Biochemist: The target is an archaeal cyclophilin TM1367-like domain-containing protein.

Target sequence: MVEKMSSRVPIRFIIEGLGVAKGEVIRHLAPRTVDSILRAMPLEGRAAVWKKKIYFQIPIKGGKEKSKRFVEEGTIAYWPMGAALCVFYGSMVAYSPVNPIGRITKKLELFTKVKNGTKIKVEIIRKI

Starting minibinder: DFARREFEAEMRDQIGDFLKLLRERGDRRLFRELKALRREFRRYVASGAPDRHLERVFSRVMRVLNRLQ

Structure prediction before any mutation:
Amino acid sequence: MVEKMSSRVPIRFIIEGLGVAKGEVIRHLAPRTVDSILRAMPLEGRAAVWKKKIYFQIPIKGGKEKSKRFVEEGTIAYWPMGAALCVFYGSMVAYSPVNPIGRITKKLELFTKVKNGTKIKVEIIRKI
Amino acid sequence: DFARREFEAEMRDQIGDFLKLLRERGDRRLFRELKALRREFRRYVASGAPDRHLERVFSRVMRVLNRLQ
Repeated sequence: MVEKMSSRVPIRFIIEGLGVAKGEVIRHLAPRTVDSILRAMPLEGRAAVWKKKIYFQIPIKGGKEKSKRFVEEGTIAYWPMGAALCVFYGSMVAYSPVNPIGRITKKLELFTKVKNGTKIKVEIIRKI
Repeated sequence: DFARREFEAEMRDQIGDFLKLLRERGDRRLFRELKALRREFRRYVASGAPDRHLERVFSRVMRVLNRLQ
């Protein structure tokens, strides 16, 4: 009966030299992973590029949670093997399963221009 | 096995790209660290080491990248 708080949390990606993309994390996709990631916000790191994803290491340690190998374009996921946050700007199959945690909602195309070493910051979008 | 070989190829290519980046930036300390990790990676691939060893090396490779200033 008692319902509570939004399961969706808006976030932004500040991508060095490219601009700002937006997304959302969705608690029910991987509740423990999402909670850990939100507690660690803001995040930052140096991105790496592989095929149709970018990723950077974040300061959380988590295992598999509702993980999958096939990942659709636009997915935000946590990658336990690399301890990394990933953004998939195209569909692909991951060698090691990832925990989907959300989706990019605006300017997904910016991620196609990310290069190895690009600095990325991620933060919760707070409305007043 | 087939997925494992794909991952091995991915890691090899990523390490090569990172080495090129570090050489171009002139970061000799990080470059040497990454070369040592490449040697460790190659040993694990050659020996058929369990996934956890490749995962450990990969995590350390990512840590080198995060230390770019």

Structural biologist: All the structures and outcomes here are computed predictions, with no experimental test behind them.

Biochemist: How does the binder fare with Gln14Asn in helix 1 and Glu55Gln in helix 3?

Structural biologist: This candidate is superior to the start by the score and becomes the working design. The shorter Asn14 keeps the hydrogen bond to target Tyr55 and adds one to target Asn116, while Gln55 rests against target Met81 as glutamate did. Binder Glu10 and Asp17 also gain hydrogen bonds. The richer polar network may help, but neither replacement can be credited alone.

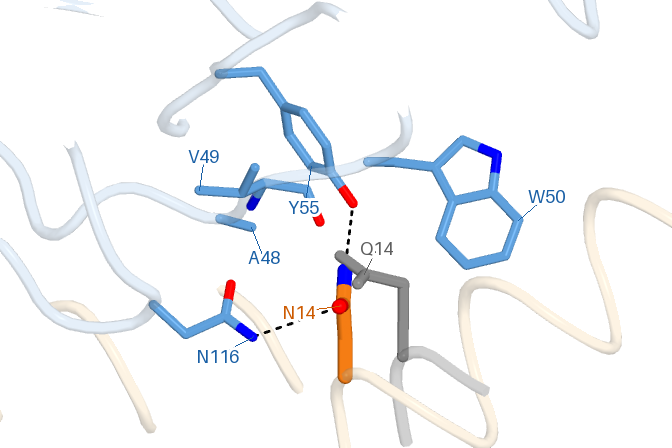
Gln14Asn, with the old side chain gray, the new one orange, and target Ala48, Val49, Trp50, Tyr55 and Asn116 blue. Throughout, dashed lines are the polar contacts of just the one model drawn; the text goes by what most predictions agree on, which may be fewer bonds.

Biochemist: What about Arg4Ile in helix 1?

Structural biologist: It is inferior by the score, so Arg4 stays. Neither side chain has a lasting contact with the target, and the interface doesn't explain the result.

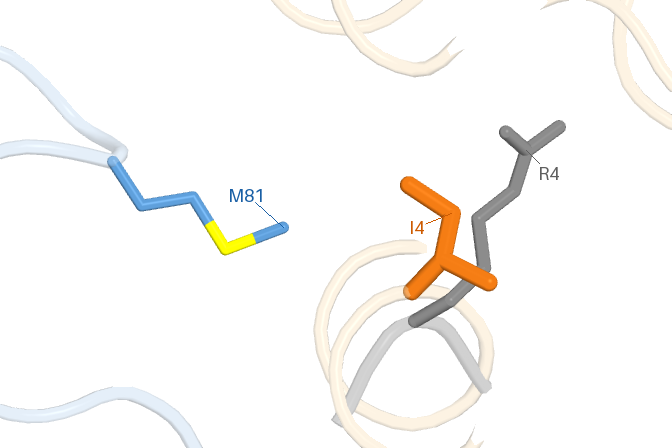
Arg4Ile and target Met81, with the old binder overlaid on the new pose.

Biochemist: And Phe18Thr in helix 1 with Gln69Asp at the C-terminus?

Structural biologist: The pair is far inferior by the score and is dropped. Phe18 lies against target Ala48 and Asn116, whereas threonine only grazes Asn116. Asp69 loses the backbone hydrogen bond that Gln69 makes to target Arg46. Either loss could matter.

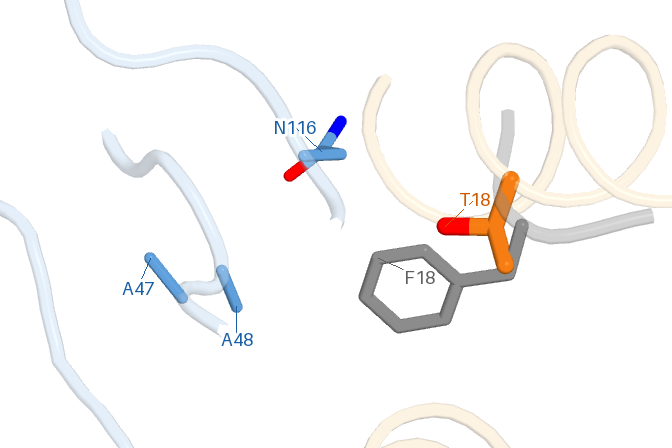
Phe18Thr with target Ala47, Ala48 and Asn116.

Biochemist: What happens with Phe7Val and Asp17Thr, both in helix 1?

Structural biologist: By the score, they are inferior to the working design. Val7 keeps target Met81 and reaches Tyr95 and Ser96, but gives up the phenyl ring's contact with target Trp79. Thr17 still touches target Asn116, without aspartate's hydrogen bond. The two effects can't be separated.

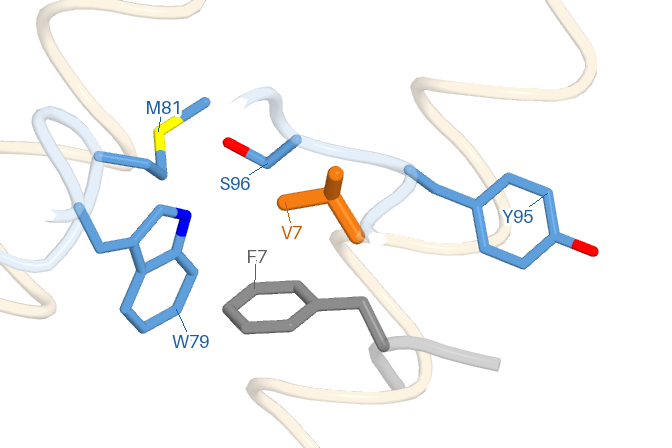
Phe7Val with target Trp79, Met81, Tyr95 and Ser96.

Biochemist: How does Asp51Gly in helix 3 compare?

Structural biologist: It is about level by the score, and the working design stands. Neither aspartate nor glycine steadily engages the target.

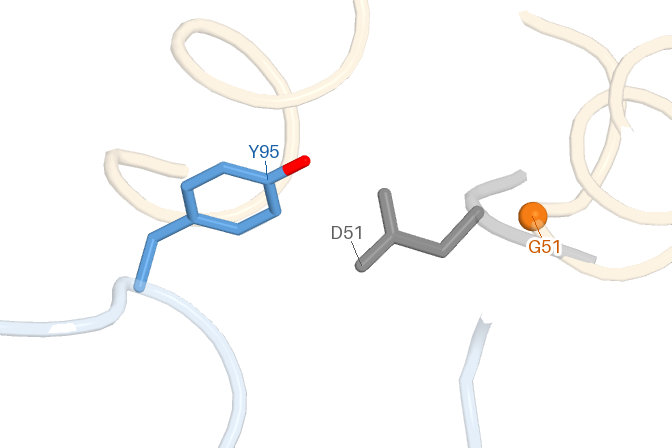
Asp51Gly with target Tyr95.

Biochemist: And Asp51Trp, with Leu68Glu in the binder's tail?

Structural biologist: That candidate is far inferior by the score. Trp51 gains contact with target Met81, but Glu68 loses leucine's packing and backbone hydrogen bond with target Arg46, merely brushing it and target Lys119. I suspect the loosened tail, despite the complementary charge, though tryptophan may contribute.

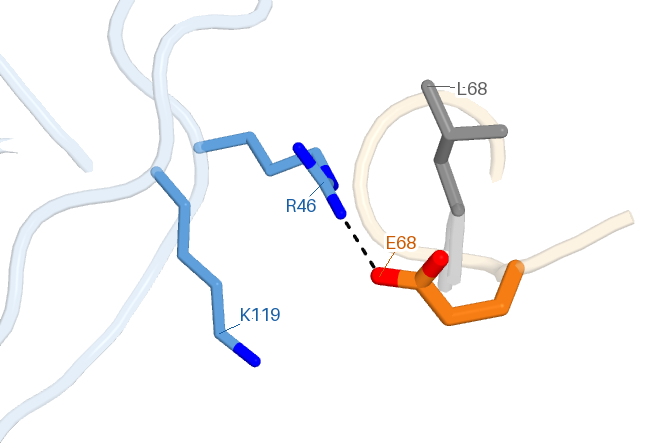
Leu68Glu with target Arg46 and Lys119.

Biochemist: What does Asp51Leu do?

Structural biologist: It is far superior by the score and joins the working design. Leucine lightly touches target Met81, where aspartate had no steady partner. Binder Gln55 trades packing against that methionine for a hydrogen bond to its backbone, and binder Phe2 and Phe58 gain contacts with target Tyr95 and Gln57, respectively. Glycine also removes the charge, to little effect, so leucine's nonpolar surface or its preference for helices may be what helps.

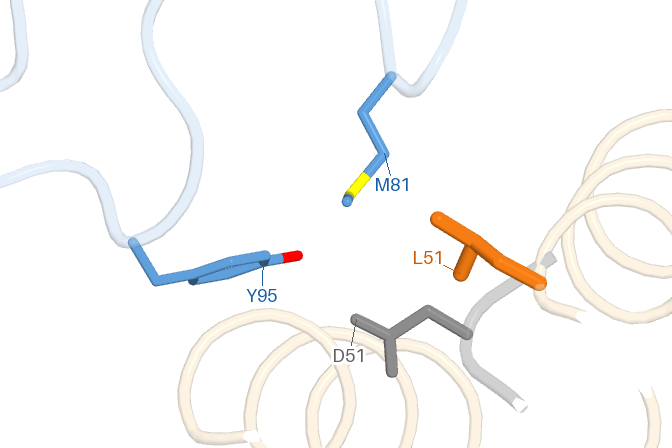
Asp51Leu with target Met81 and Tyr95.

Biochemist: How about Glu6Phe in helix 1 with Asn66Trp in helix 3?

Structural biologist: Together they are far inferior by the score, and neither is kept. Phe6 still meets target Tyr95 but cannot form glutamate's salt bridge to target Lys51. Trp66 leans on target Glu44 and Gly45, giving up asparagine's hydrogen bond to the backbone of target Arg46. Both exchange a polar interaction for bulk, which plausibly accounts for the cost.

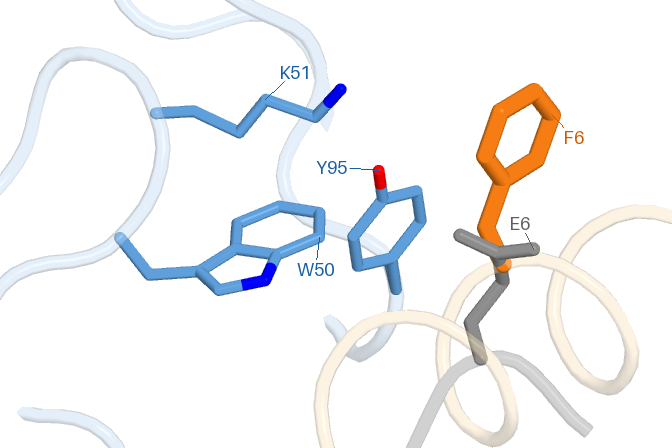
Glu6Phe with target Trp50, Lys51 and Tyr95.

Biochemist: And Ala3Ile, early in helix 1?

Structural biologist: The score is essentially unchanged, so Ala3 remains. Isoleucine adds target Met81 to alanine's contact with target Tyr95, while binder Phe58 loses touch with target Gln57.

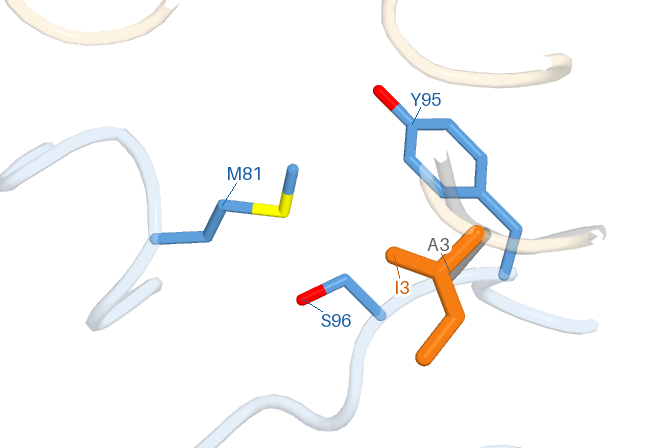
Ala3Ile with target Met81, Tyr95 and Ser96.

Biochemist: What comes of Phe7Asn?

Structural biologist: A far inferior candidate, by the score. Phe7 nestles among target Trp79, Met81 and Tyr95, and asparagine retains only Tyr95. This patch seems to need a large hydrophobic side chain, which also fits the candidate carrying valine.

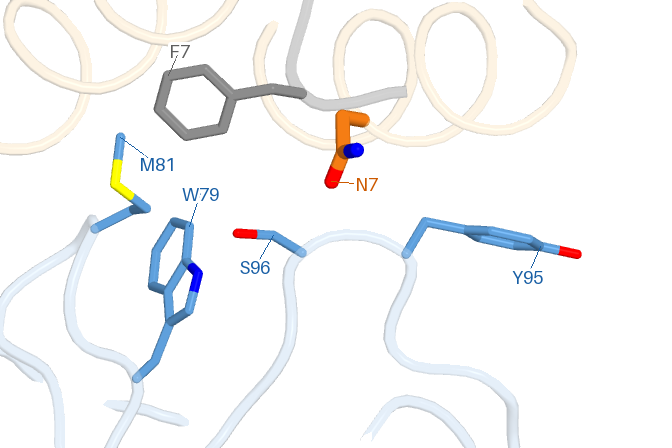
Phe7Asn with target Trp79, Met81, Tyr95 and Ser96.

Biochemist: How does Leu68Tyr do in the tail?

Structural biologist: Tyrosine is inferior to leucine by the score. It preserves the packing and backbone hydrogen bond with target Arg46 and even reaches target Gly117, so the contacts offer no clear reason.

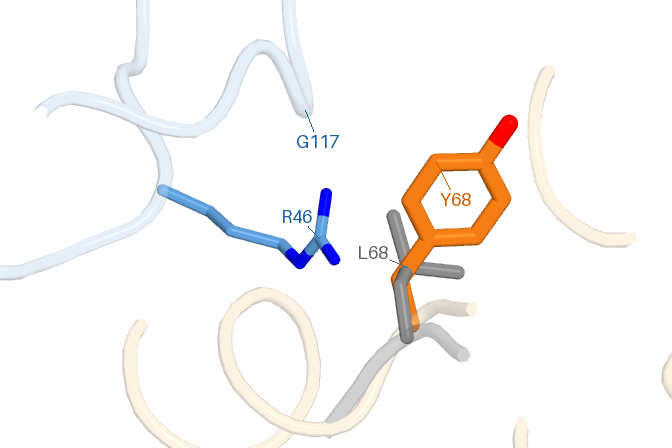
Leu68Tyr with target Arg46 and Gly117.

Biochemist: And Glu10Ile in helix 1?

Structural biologist: By the score this one is superior, and it is carried forward. Glu10 forms a salt bridge to target Lys53 and hydrogen bonds to target Tyr55 and Tyr95. Isoleucine gives those up, keeps the packing against target Trp50 and Tyr55, and adds Trp79. Binder Glu6 also gains a hydrogen bond to the backbone of target Tyr95. Shielding a charge from water is costly, so a compact hydrophobic group may suit these aromatic surroundings better.

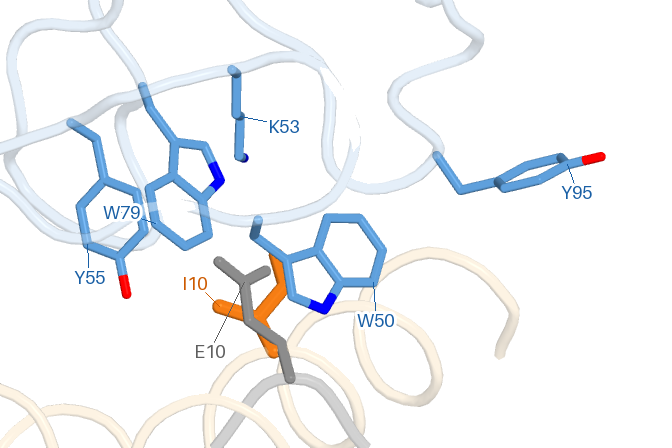
Glu10Ile with target Trp50, Lys53, Tyr55, Trp79 and Tyr95.

Biochemist: What about Ala9Ile in helix 1 with Leu65Met in helix 3?

Structural biologist: They roughly tie with the working design by the score and aren't adopted. Either residue at position 9 only skims target Trp50. Met65 touches target Arg46 and Gly117 more lightly than leucine does.

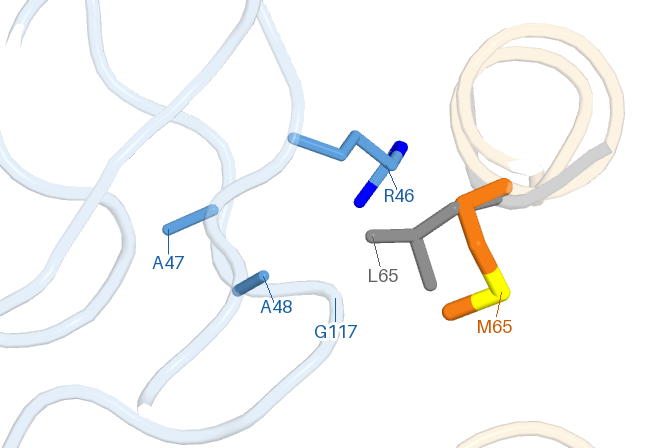
Leu65Met with target Arg46, Ala47, Ala48 and Gly117.

Biochemist: And Phe2Leu, at the start of helix 1?

Structural biologist: The two are comparable by the score, and Phe2 stays. Both sit against target Tyr95, suggesting that this contact doesn't require an aromatic ring.

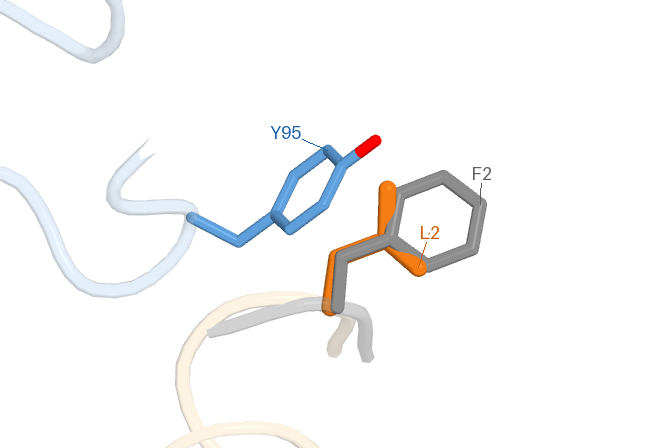
Phe2Leu with target Tyr95.

Biochemist: How does Glu6His fare?

Structural biologist: It is far inferior by the score. Glu6 hydrogen-bonds to the target backbone at Tyr95 and Ser96. Histidine keeps the Ser96 bond and adds others to the side chains of target Trp79 and Ser96, but loses the Tyr95 bond and the contact with target Ala94. Binder Phe2 also parts from that tyrosine. A carboxylate may simply fit this target loop better, whatever contacts histidine adds.

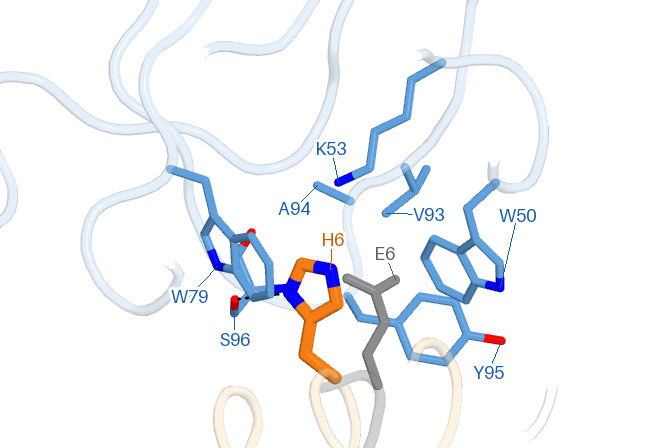
Glu6His with target Trp50, Trp79, Ala94, Tyr95 and Ser96.

Biochemist: What about Ile10Tyr?

Structural biologist: By the score, tyrosine is far inferior. It keeps target Trp50 and Tyr55 and hydrogen-bonds to the latter, but loses target Trp79. Binder Glu6 loses its bond to the backbone of target Tyr95, and binder Arg25 comes close to the similarly charged target Arg46. The longer ring may shift how helix 1 sits.

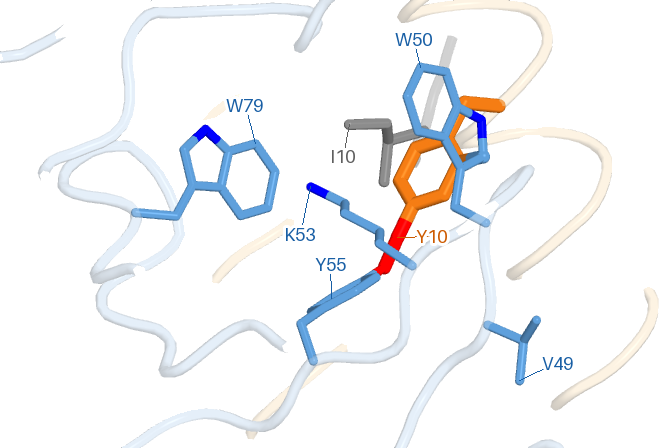
Ile10Tyr with target Val49, Trp50, Lys53, Tyr55 and Trp79.

Biochemist: Which design ranks highest overall?

Structural biologist: The one combining Glu10Ile, Gln14Asn, Asp51Leu and Glu55Gln. It is far superior to the start by the score, and its interface is predicted with confidence.

Its sequence: DFARREFEAIMRDNIGDFLKLLRERGDRRLFRELKALRREFRRYVASGAPLRHLQRVFSRVMRVLNRLQ

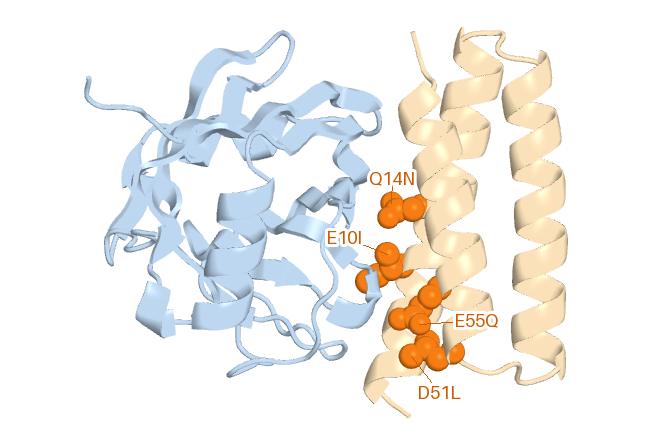
The whole final complex, with the target pale blue, the binder pale orange, and side chains that differ from the start as orange spheres.

Biochemist: So what does this target want from a binder?

Structural biologist: The predictions favor well-fitted hydrophobic side chains over target Trp50, Tyr55, Trp79 and Met81: on the binder, a large ring at position 7, a compact isoleucine at 10 and leucine at 51. Binder Phe58 and Met62 also cover this surface, though no candidate varies them. Further along, binder Phe18 and Leu21 meet target Asn116, and binder Leu65 and Leu68 rest against target Arg46.

Around that packing, they favor polar groups that reach the target's backbone, namely binder Glu6, Asn14, Gln55 and Asn66, although only Glu6 is varied alone. Binder positions 2, 3, 9 and 65 appear to tolerate the nonpolar alternatives tried.

The predictions argue against a small polar residue at 7, histidine at 6, tyrosine at 10 or 68, and isoleucine at 4. Less certainly, since these come from paired replacements, they discourage shrinking Phe18, putting a bulky ring at 6 or 66, and making the tail acidic.